This target is a bacterial toxin of the RelE/ParE family, the kind of protein that a partner antitoxin normally holds in check. The sequence may be one domain of it.

Target: MYQLHIHKDAEKAFKKAPKRIREKAFICLKHFRDNGVKDCPYSIDTLKGKFKKFKYLEAKIGKDYRIVFRINEQDIYIRYAGTHNALGTG

The binder is a nanobody, a small single-domain antibody.

Starting binder: QVQLVESGGGLVQAGGSLRLSCAASGNRISGNFIGWYRQTPGSQRELVATIIPDKSNNAGNTNYVDSVKGRFTISGDNAKNTVYLQMSSLKPEDTAVYYCNLNRDYERFFGGPEYWGQGTQVTVSS

Computed backbone of the complex, before any changes:
């Protein structure tokens, strides 16, 4: 099992998201806690620019919604969440 | 007290089918996050499928890991307070103990209670 650390910016974004997105976010984060990124139901890609330097990844949990995170051993840090345009991941 | 009891496991030949049941008591399944997990000896429990049953027994809020897509179906029956995992086209690598998991208040993420069943063994022979 992994330990999740959810940044307040990500928590704030999740609270504003539509219910269907919040459901998918929980599915993604529970998978991360229980399995890490292996066999995640959502696509996971490396990020470009400033996020690549710090080894951030993104999970695509909707057509336009992303969860930005990084992994250090058994810890997963959820840093940002939001639409692809709002995060500038794109 | 919330209890989850899995059943329906057993020995089956490859290509066969099984239906697992997770009967809940002490809490309704509707509106809660429910998942099936599996575990082989020496490994951590791994997610298989999830459902958030609504009041109308819709299967719209389901997700599957890639290794079981097209072969496994998760569903709920609110009247029986039971979640099912229909497993088809079974393979030897599906051999595991299968666990039911329920999370209350999942929209608070990990702020609500989490419950596990005792597990049911599924063995798929070649």
């Amino acid at each position: 099992m992994y330990q999740l650390h959810i940044h307040k910016d990500a928590e704030k974004a999740f609270k504003k998201a539509p219910k269907r997105i919040r459901e998918k976010a929980f599915i993604c984060l529970k998978h991360f806690r229980d399995n890490g990124v292996k066999d995640c139901p959502y696509s996971i890609d490396t990020l470009k620019g400033k996020f690549k330097k710090f080894k951030y990844l993104e999970a695509k949990i909707g057509k336009d919604y992303r969860i930005v995170f990084r992994i250090n051993e058994q810890d997963i840090y959820i840093r940002y969440a939001g639409t692809h345009n709002a995060l500038g991941t794109g | 007290q919330v209890q989850l009891v899995e059943s329906g496991g057993g020995l089956v030949q490859a290509g066969g089918s099984l239906r697992l049941s997770c009967a809940a008591s002490g809490n309704r399944i509707s509106g809660n996050f429910i998942g099936w997990y599996r575990q082989t000896p020496g490994s951590q429990r791994e997610l298989v499928a999830t459902i958030i049953p609504d009041k109308s027994n819709n299967a719209g809020n389901t997700n599957y890991v890639d290794s079981v897509k097209g072969r496994f179906t998760i569903s709920g029956d609110n009247a029986k307070n039971t979640v099912y995992l229909q497993m088809s086209s079974l393979k030897p690598e599906d051999t595991a103990v299968y666990y039911c998991n329920l999370n209350r208040d999942y929209e608070r993420f990990f702020g609500g209670p989490e419950y596990w069943g005792q597990g049911t063994q599924v063995t798929v022979s070649s």

Everything below, structures and outcomes alike, is a computer prediction that no experiment has tested. Residues are numbered straight along each chain as shown, not by an antibody scheme.

The target's site is mostly helical, running from E11 to N35, with a loop from K38 to Y42 and the strand residues L4 and I6 beside it. Greasy residues (F14, F26, I27, L29) sit among basic ones (R20, R22, K30, R33) and a few acids (E11, E23, D34, D39). The starting binder meets this mixture largely through its third loop, CDR3: F109 and F110 pack against the greasy patch, E107 forms a salt bridge with the target's R22, and E114 forms one with K30 and R33. Each mutant below is compared with the working design, the best binder so far.

## Mutant 1: positions 32, 34 and 111

Q: Three mutations go into the starting binder together: N to A at position 32 and I to M at position 34, both in CDR1, and G to R at position 111 in CDR3. None of the three old residues has a steady contact with the target. Assuming this variant were built, would it beat the working design at binding the target?

A: Most likely, yes; it is predicted to bind better, and all three mutations are carried forward. R111 now forms a salt bridge with the target's E11, while A32 and M34 still touch nothing steadily. The binder also shifts on the target, bringing its N63 against P41 but its D66 close to D39, another acid. The new opposite-charge pair may help, but the mutations came together and none can be credited alone.

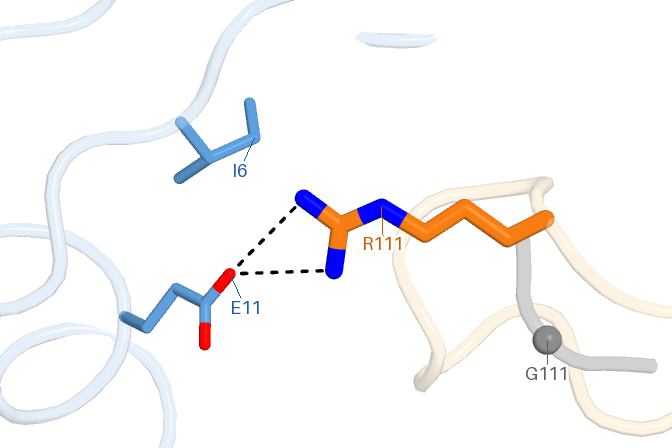
Close-up of G to R at position 111, with the old side chain in gray, the new one in orange and the target's I6 and E11 in blue. Only one of the repeated predictions is pictured each time, with dashes for its possible hydrogen bonds; the text goes by what most predictions agree on, which may be fewer bonds.

## Mutant 2: positions 105, 107 and 110

Q: Three CDR3 mutations come together: D to N at position 105, E to Q at position 107 and F to L at position 110. D105 has no steady contact. E107 holds a salt bridge with the target's R22 and packs against F26, and F110 packs on F26, L29 and K30. Is this combination an upgrade?

A: No, a downgrade by prediction, and the working design stays as it was. L110 still finds greasy and basic neighbors (L4, F26, K30 and R33), but Q107 only grazes R22. A likely contributor is charge: glutamine is neutral and cannot form glutamate's salt bridge with arginine. The shared test leaves each mutation's part unsettled.

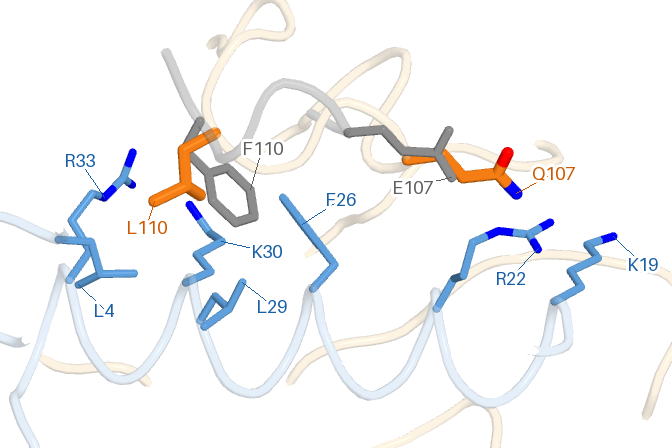
Close-up of E to Q at position 107 and F to L at position 110, with the target's L4, K19, R22, F26, L29, K30 and R33.

## Mutant 3: position 33

Q: One mutation in CDR1: F to L at position 33. The phenylalanine packs on the target's F26, I27 and K30. Does the change disrupt the binder's association with the target?

A: No, association is predicted to be strongly promoted, and L33 joins the working design. Leucine keeps the contacts with I27 and K30 and gives up F26. Elsewhere, the binder's E46 gains a salt bridge with K38, the backbone of L47 hydrogen-bonds to N35, and D66 is no longer crowded against D39. The salt bridge between R111 and E11 is lost, however. Perhaps a smaller greasy side chain lets the binder settle more favorably around this spot.

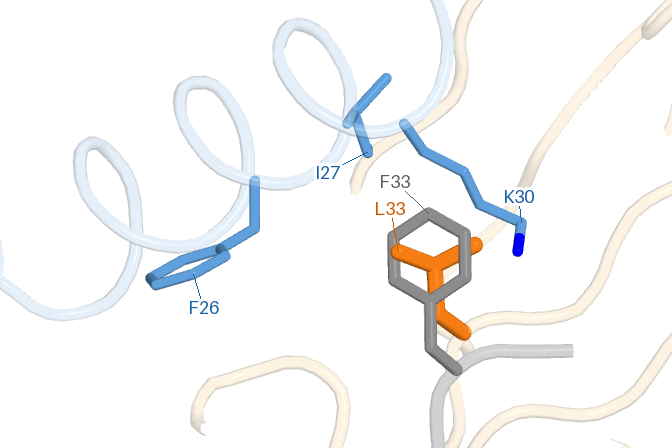
Close-up of F to L at position 33, with the target's F26, I27 and K30.

## Mutant 4: positions 106, 107 and 110

Q: Three CDR3 mutations arrive together: Y to F at position 106, E to Q at position 107 and F to G at position 110. Y106 packs on the target's F26. E107 pairs with R22 and also packs on R22 and F26. F110 reaches L4, F26, L29, K30 and R33. Can you please tell me, is this variant better, worse, or the same as the working design for binding the target?

A: Much worse, by prediction, so the working design is kept. The model does not settle on a trustworthy placement for this binder, so no new contacts can be read. Glycine has no side chain to fill the place of F110, which may matter a good deal, but the combination hides each mutation's share.

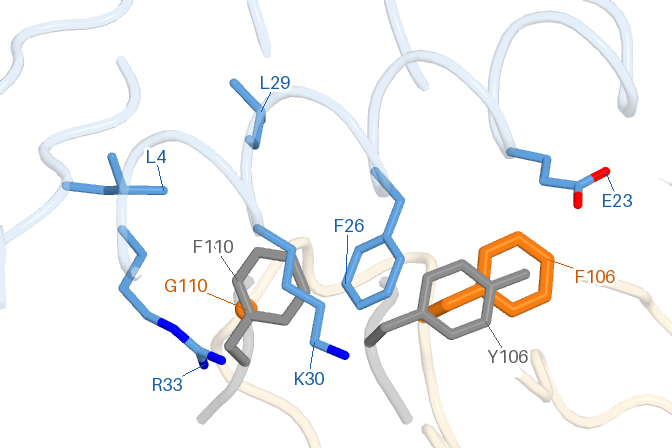
Close-up of Y to F at position 106 and F to G at position 110, with the target's L4, E23, F26, L29, K30 and R33.

## Mutant 5: position 106

Q: Now Y to F at position 106 is tried alone. The two side chains differ by a single hydroxyl group, and the tyrosine packs on the target's F26. Assuming the variant were built, would it beat the working design at binding the target?

A: Probably not; it is predicted to fall far short, and Y106 stays. F106 still packs on F26, and L33 and N103 now touch F26 too. Meanwhile E46 loses its salt bridge with K38, and N61 loses its side-chain hydrogen bond to the backbone of R20. The lost hydroxyl may matter, but the direct contacts at position 106 do not explain so large a drop.

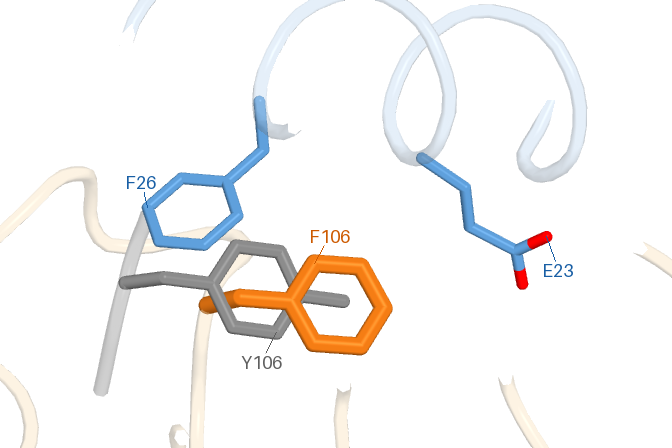
Close-up of Y to F at position 106, with the target's E23 and F26.

## Mutant 6: position 109

Q: F to I at position 109, in CDR3. The phenylalanine packs on the target's I6, E11, F14, F26 and L29. Is the mutation an upgrade?

A: No, a steep downgrade in the prediction, and F109 stays. I109 keeps only I6 and L29. Y106 gains a hydrogen bond to E23, but the salt bridge between E46 and K38 goes. Isoleucine is greasy but smaller and not aromatic, so it probably fills this pocket less well.

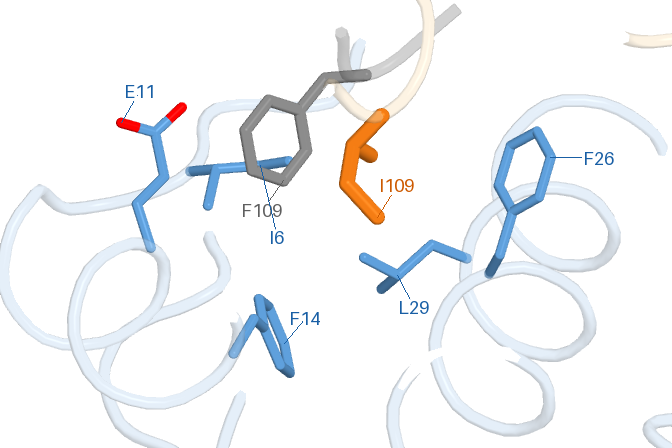
Close-up of F to I at position 109, with the target's I6, E11, F14, F26 and L29.

## Mutant 7: positions 33, 52 and 110

Q: Three mutations in three different loops: L to R at position 33 in CDR1, I to Y at position 52 in CDR2 and F to H at position 110 in CDR3. L33 packs on the target's I27 and K30, I52 on E23 and I27, and F110 on L4, F26, L29, K30 and R33. Does the combination disrupt the binder's association with the target?

A: Yes, association is predicted to be severely disrupted, and none of the three is kept. No dependable placement emerges, so the new contacts are unknown. One plausible problem is charge, since R33 would put a positive side chain where L33 met the positive K30. The blame still cannot be divided among the three.

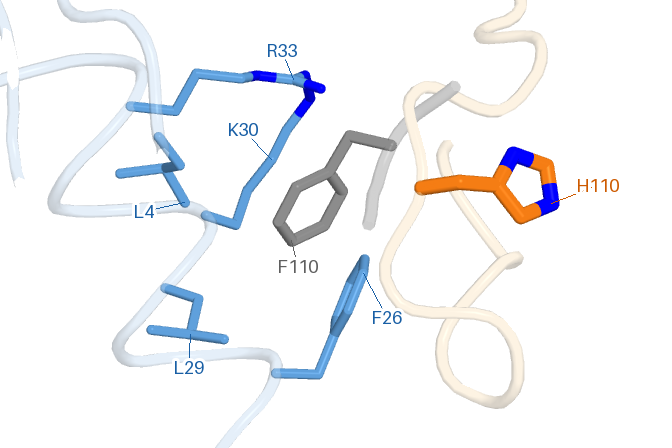
Close-up of F to H at position 110, with the target's L4, F26, L29, K30 and R33.

## Mutant 8: position 33

Q: L to T at position 33. The leucine packs on the target's I27 and K30. Can you please tell me, is the variant better, worse, or the same as the working design for binding the target?

A: Much worse, as predicted, so L33 stays. The model cannot place this binder reliably, which leaves no new contacts to describe. Threonine is smaller and more polar than leucine, so it probably offers I27 a poorer greasy partner.

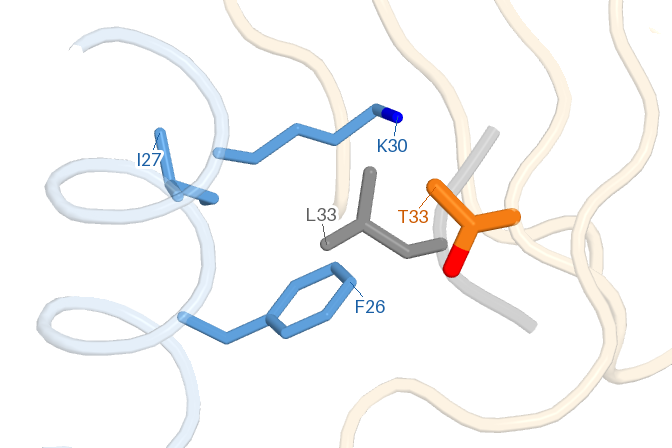
Close-up of L to T at position 33, with the target's F26, I27 and K30.

## Mutant 9: position 110

Q: F to I at position 110. The phenylalanine packs on the target's L4, F26, L29, K30 and R33. Assuming the variant were built, would it beat the working design at binding the target?

A: Probably not; the prediction has it falling far short, and F110 stays. I110 touches only L4 and K30. Farther off, the backbone of L47 loses its hydrogen bond to N35, and F109 no longer packs on E11. The likely reason is size and shape: isoleucine lacks the broad aromatic ring that reached the other neighbors.

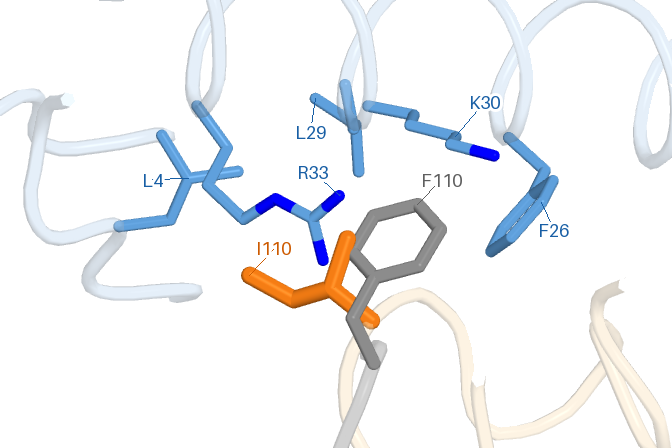
Close-up of F to I at position 110, with the target's L4, F26, L29, K30 and R33.

## Mutant 10: position 101

Q: N to H at position 101, in CDR3. The asparagine hydrogen-bonds to the target's K30. Is the mutation an upgrade?

A: No, it is predicted to be a marked downgrade, and N101 stays. H101 makes only faint contact with K30, without the hydrogen bond. The binder's Y37 also stops packing on K30, and D66 again sits near the like-charged D39. Histidine is bulkier than asparagine, which may spoil the fit beside the lysine.

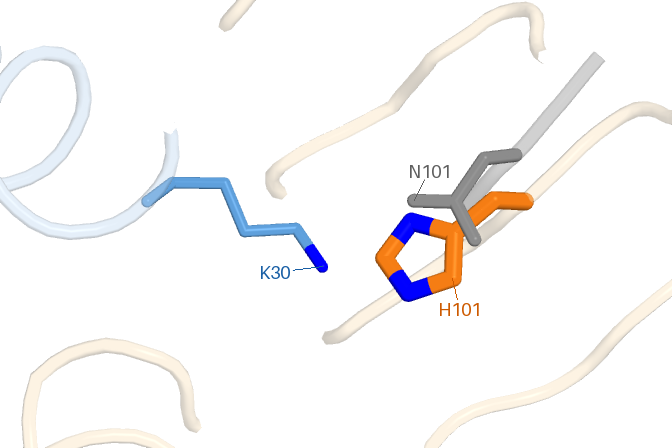
Close-up of N to H at position 101, with the target's K30.

## Mutant 11: position 109

Q: F to Q at position 109. The phenylalanine packs on the target's I6, E11, F14, F26 and L29. Does the mutation disrupt the binder's association with the target?

A: Yes, association is predicted to be badly disrupted, and F109 remains. The complex has no reliable modelled arrangement, so its contacts cannot be compared. Glutamine is polar and has no ring, which probably suits a largely greasy pocket poorly.

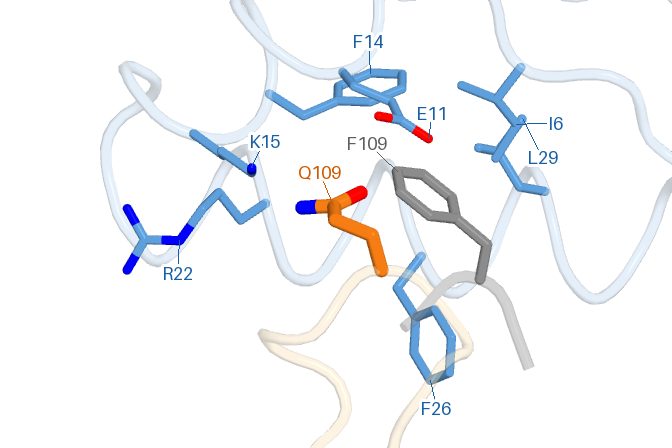
Close-up of F to Q at position 109, with the target's I6, E11, F14, K15, R22, F26 and L29.

## Mutant 12: position 33

Q: L to V at position 33. The leucine packs on the target's I27 and K30. Can you please tell me, is the variant better, worse, or the same as the working design for binding the target?

A: About the same, by prediction, and the working design keeps its leucine. V33 packs on F26 and K30 instead. N103 gains contact with F26 and Y106 with E23, while N61 loses its hydrogen bonds to E23 and to the backbone of R20. Valine, like leucine, is a compact greasy side chain, which may be why the position tolerates it.

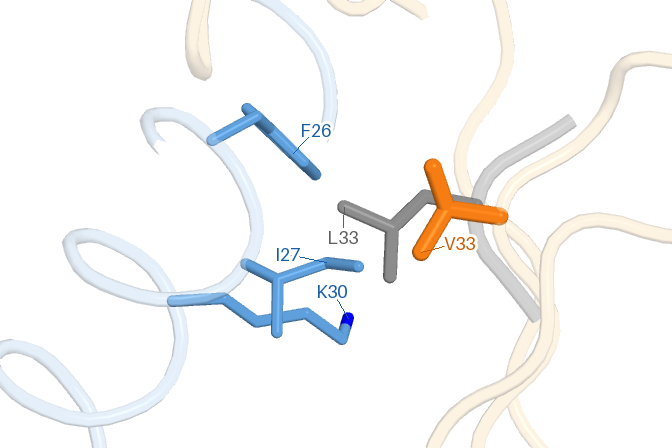
Close-up of L to V at position 33, with the target's F26, I27 and K30.

## Mutant 13: positions 101, 103 and 107

Q: Three CDR3 mutations together: N to E at position 101, N to W at position 103 and E to V at position 107. N101 hydrogen-bonds to the target's K30, N103 only brushes K30, and E107 forms a salt bridge with R22 while packing on R22 and F26. Assuming the variant were built, would it beat the working design at binding the target?

A: Probably not; it is expected to fall far short, and nothing is carried forward. The modelled placement is too uncertain to yield contacts. Valine has no charge to pair with R22, a probable cost, though E101 and W103 may matter as much.

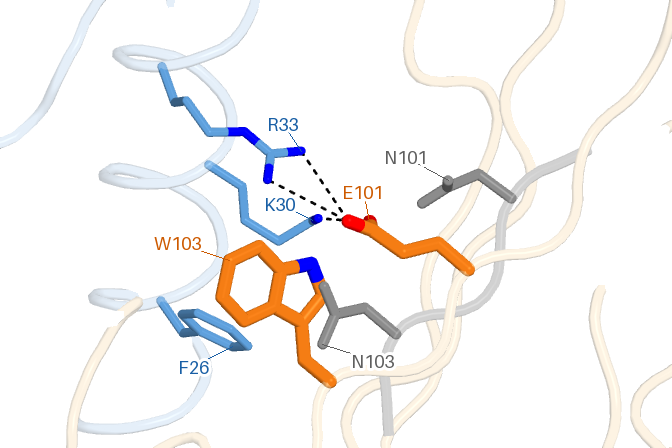
Close-up of N to E at position 101 and N to W at position 103, with the target's F26, K30 and R33.

## Mutant 14: position 106

Q: Y to N at position 106. The tyrosine packs on the target's F26. Is the mutation an upgrade?

A: No, a severe downgrade as modelled, and Y106 stays. The packing on F26 is gone, and the backbone of N106 hydrogen-bonds to R22 instead. L33 moves onto F26, but E46 loses its salt bridge with K38 and D66 comes back near D39. Asparagine is small and has no aromatic ring to lay against F26, a probable part of the loss.

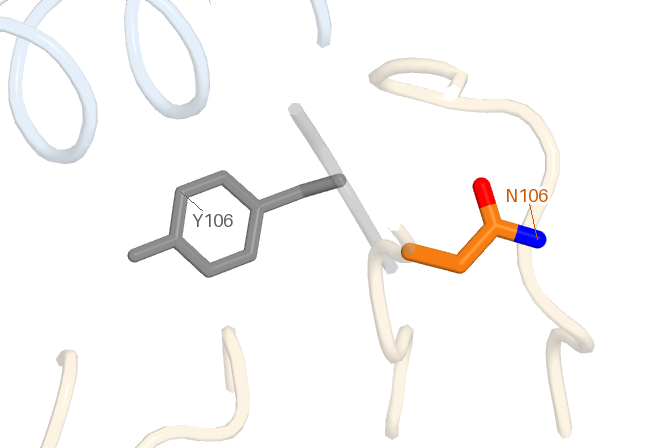
Close-up of Y to N at position 106, with the old binder laid onto the new pose; no target residue is close enough to be drawn.

## Mutant 15: positions 50, 106 and 110

Q: Three mutations together: T to D at position 50 in CDR2, and Y to E at position 106 and F to Y at position 110 in CDR3. T50 lightly touches the target's I27, Y106 packs on F26, and F110 packs on L4, F26, L29, K30 and R33. Does the combination disrupt the binder's association with the target?

A: Yes, the prediction is strong disruption, and the working design is unchanged. The model finds no convincing placement, so the new contacts stay unknown. E106 would swap an aromatic ring for a charge beside the greasy F26, a plausible fault, but the three mutations cannot be separated.

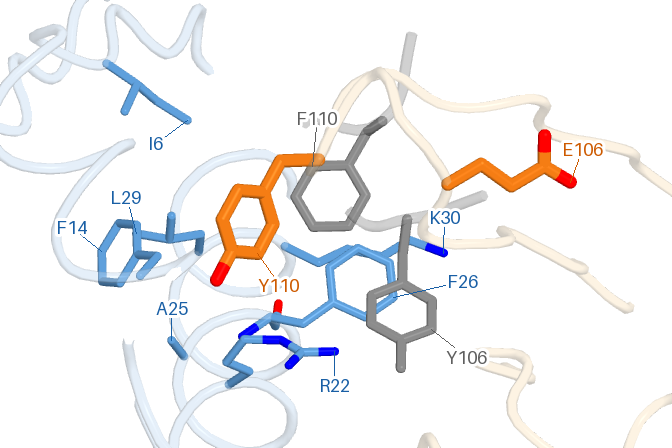
Close-up of Y to E at position 106 and F to Y at position 110, with the target's I6, F14, R22, A25, F26, L29 and K30.

## Mutant 16: position 52

Q: I to R at position 52, in CDR2. The isoleucine packs on the target's E23 and I27. Can you please tell me, is the variant better, worse, or the same as the working design for binding the target?

A: Much worse, by prediction, so I52 stays. R52 does form a salt bridge with E23, but it also lies close to K19, which carries the same positive charge, and it no longer packs on I27. The binder shifts, and Y37 loses its contacts with D34. Repulsion from K19 may offset the attraction to E23.

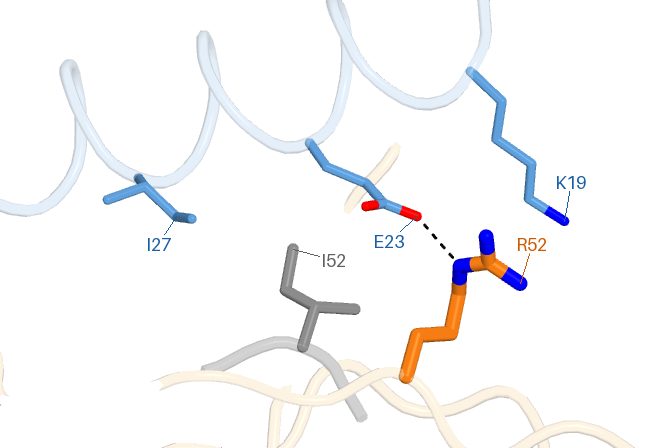
Close-up of I to R at position 52, with the target's K19, E23 and I27.

## The overall best

The best design is the third mutant: the starting binder with A32, L33, M34 and R111. It is predicted to bind far better than the start.

Final binder: QVQLVESGGGLVQAGGSLRLSCAASGNRISGALMGWYRQTPGSQRELVATIIPDKSNNAGNTNYVDSVKGRFTISGDNAKNTVYLQMSSLKPEDTAVYYCNLNRDYERFFRGPEYWGQGTQVTVSS

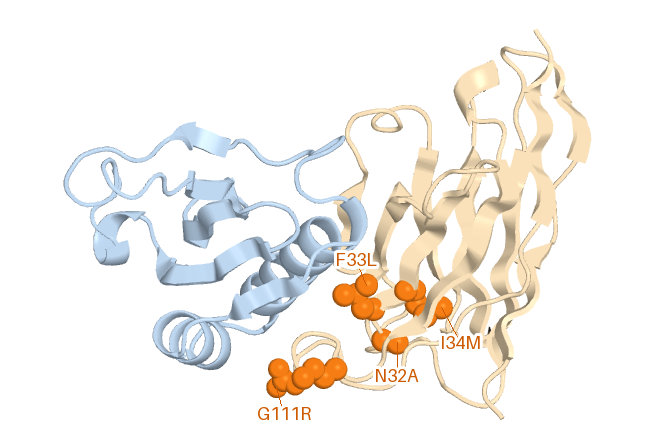
The whole final complex, with the target in pale blue, the binder in pale orange and the side chains that differ from the start as orange spheres.

## What this target wants from a binder

The predictions favor a greasy, aromatic center ringed by well-placed polar and charged contacts. Phenylalanine is preferred at positions 109 and 110, against the target's F14, F26 and L29 and their neighbors. Isoleucine alone costs a great deal at either position, as does glutamine at 109. Position 106 favors tyrosine: even phenylalanine fares far worse, for reasons the contacts leave unclear.

Position 33 favors a compact greasy side chain. Leucine and valine come out about even, phenylalanine does less well, and threonine does far worse. Position 52 favors isoleucine beside I27 and E23, and an arginine there does badly despite its salt bridge. At position 101, asparagine suits K30 better than histidine does.

E107 probably earns its place by pairing with R22, but it was only ever replaced alongside other residues. E114, which pairs with K30 and R33, and E46, which pairs with K38, look useful but were never mutated. The gain from A32, M34 and R111 belongs to the group, and the salt bridge from R111 to E11 is absent from the final model.

What to avoid, then, is trimming the aromatic residues of CDR3, putting a polar side chain at position 33, or adding a positive charge near K19. A new salt bridge is not enough if it costs the fit around it.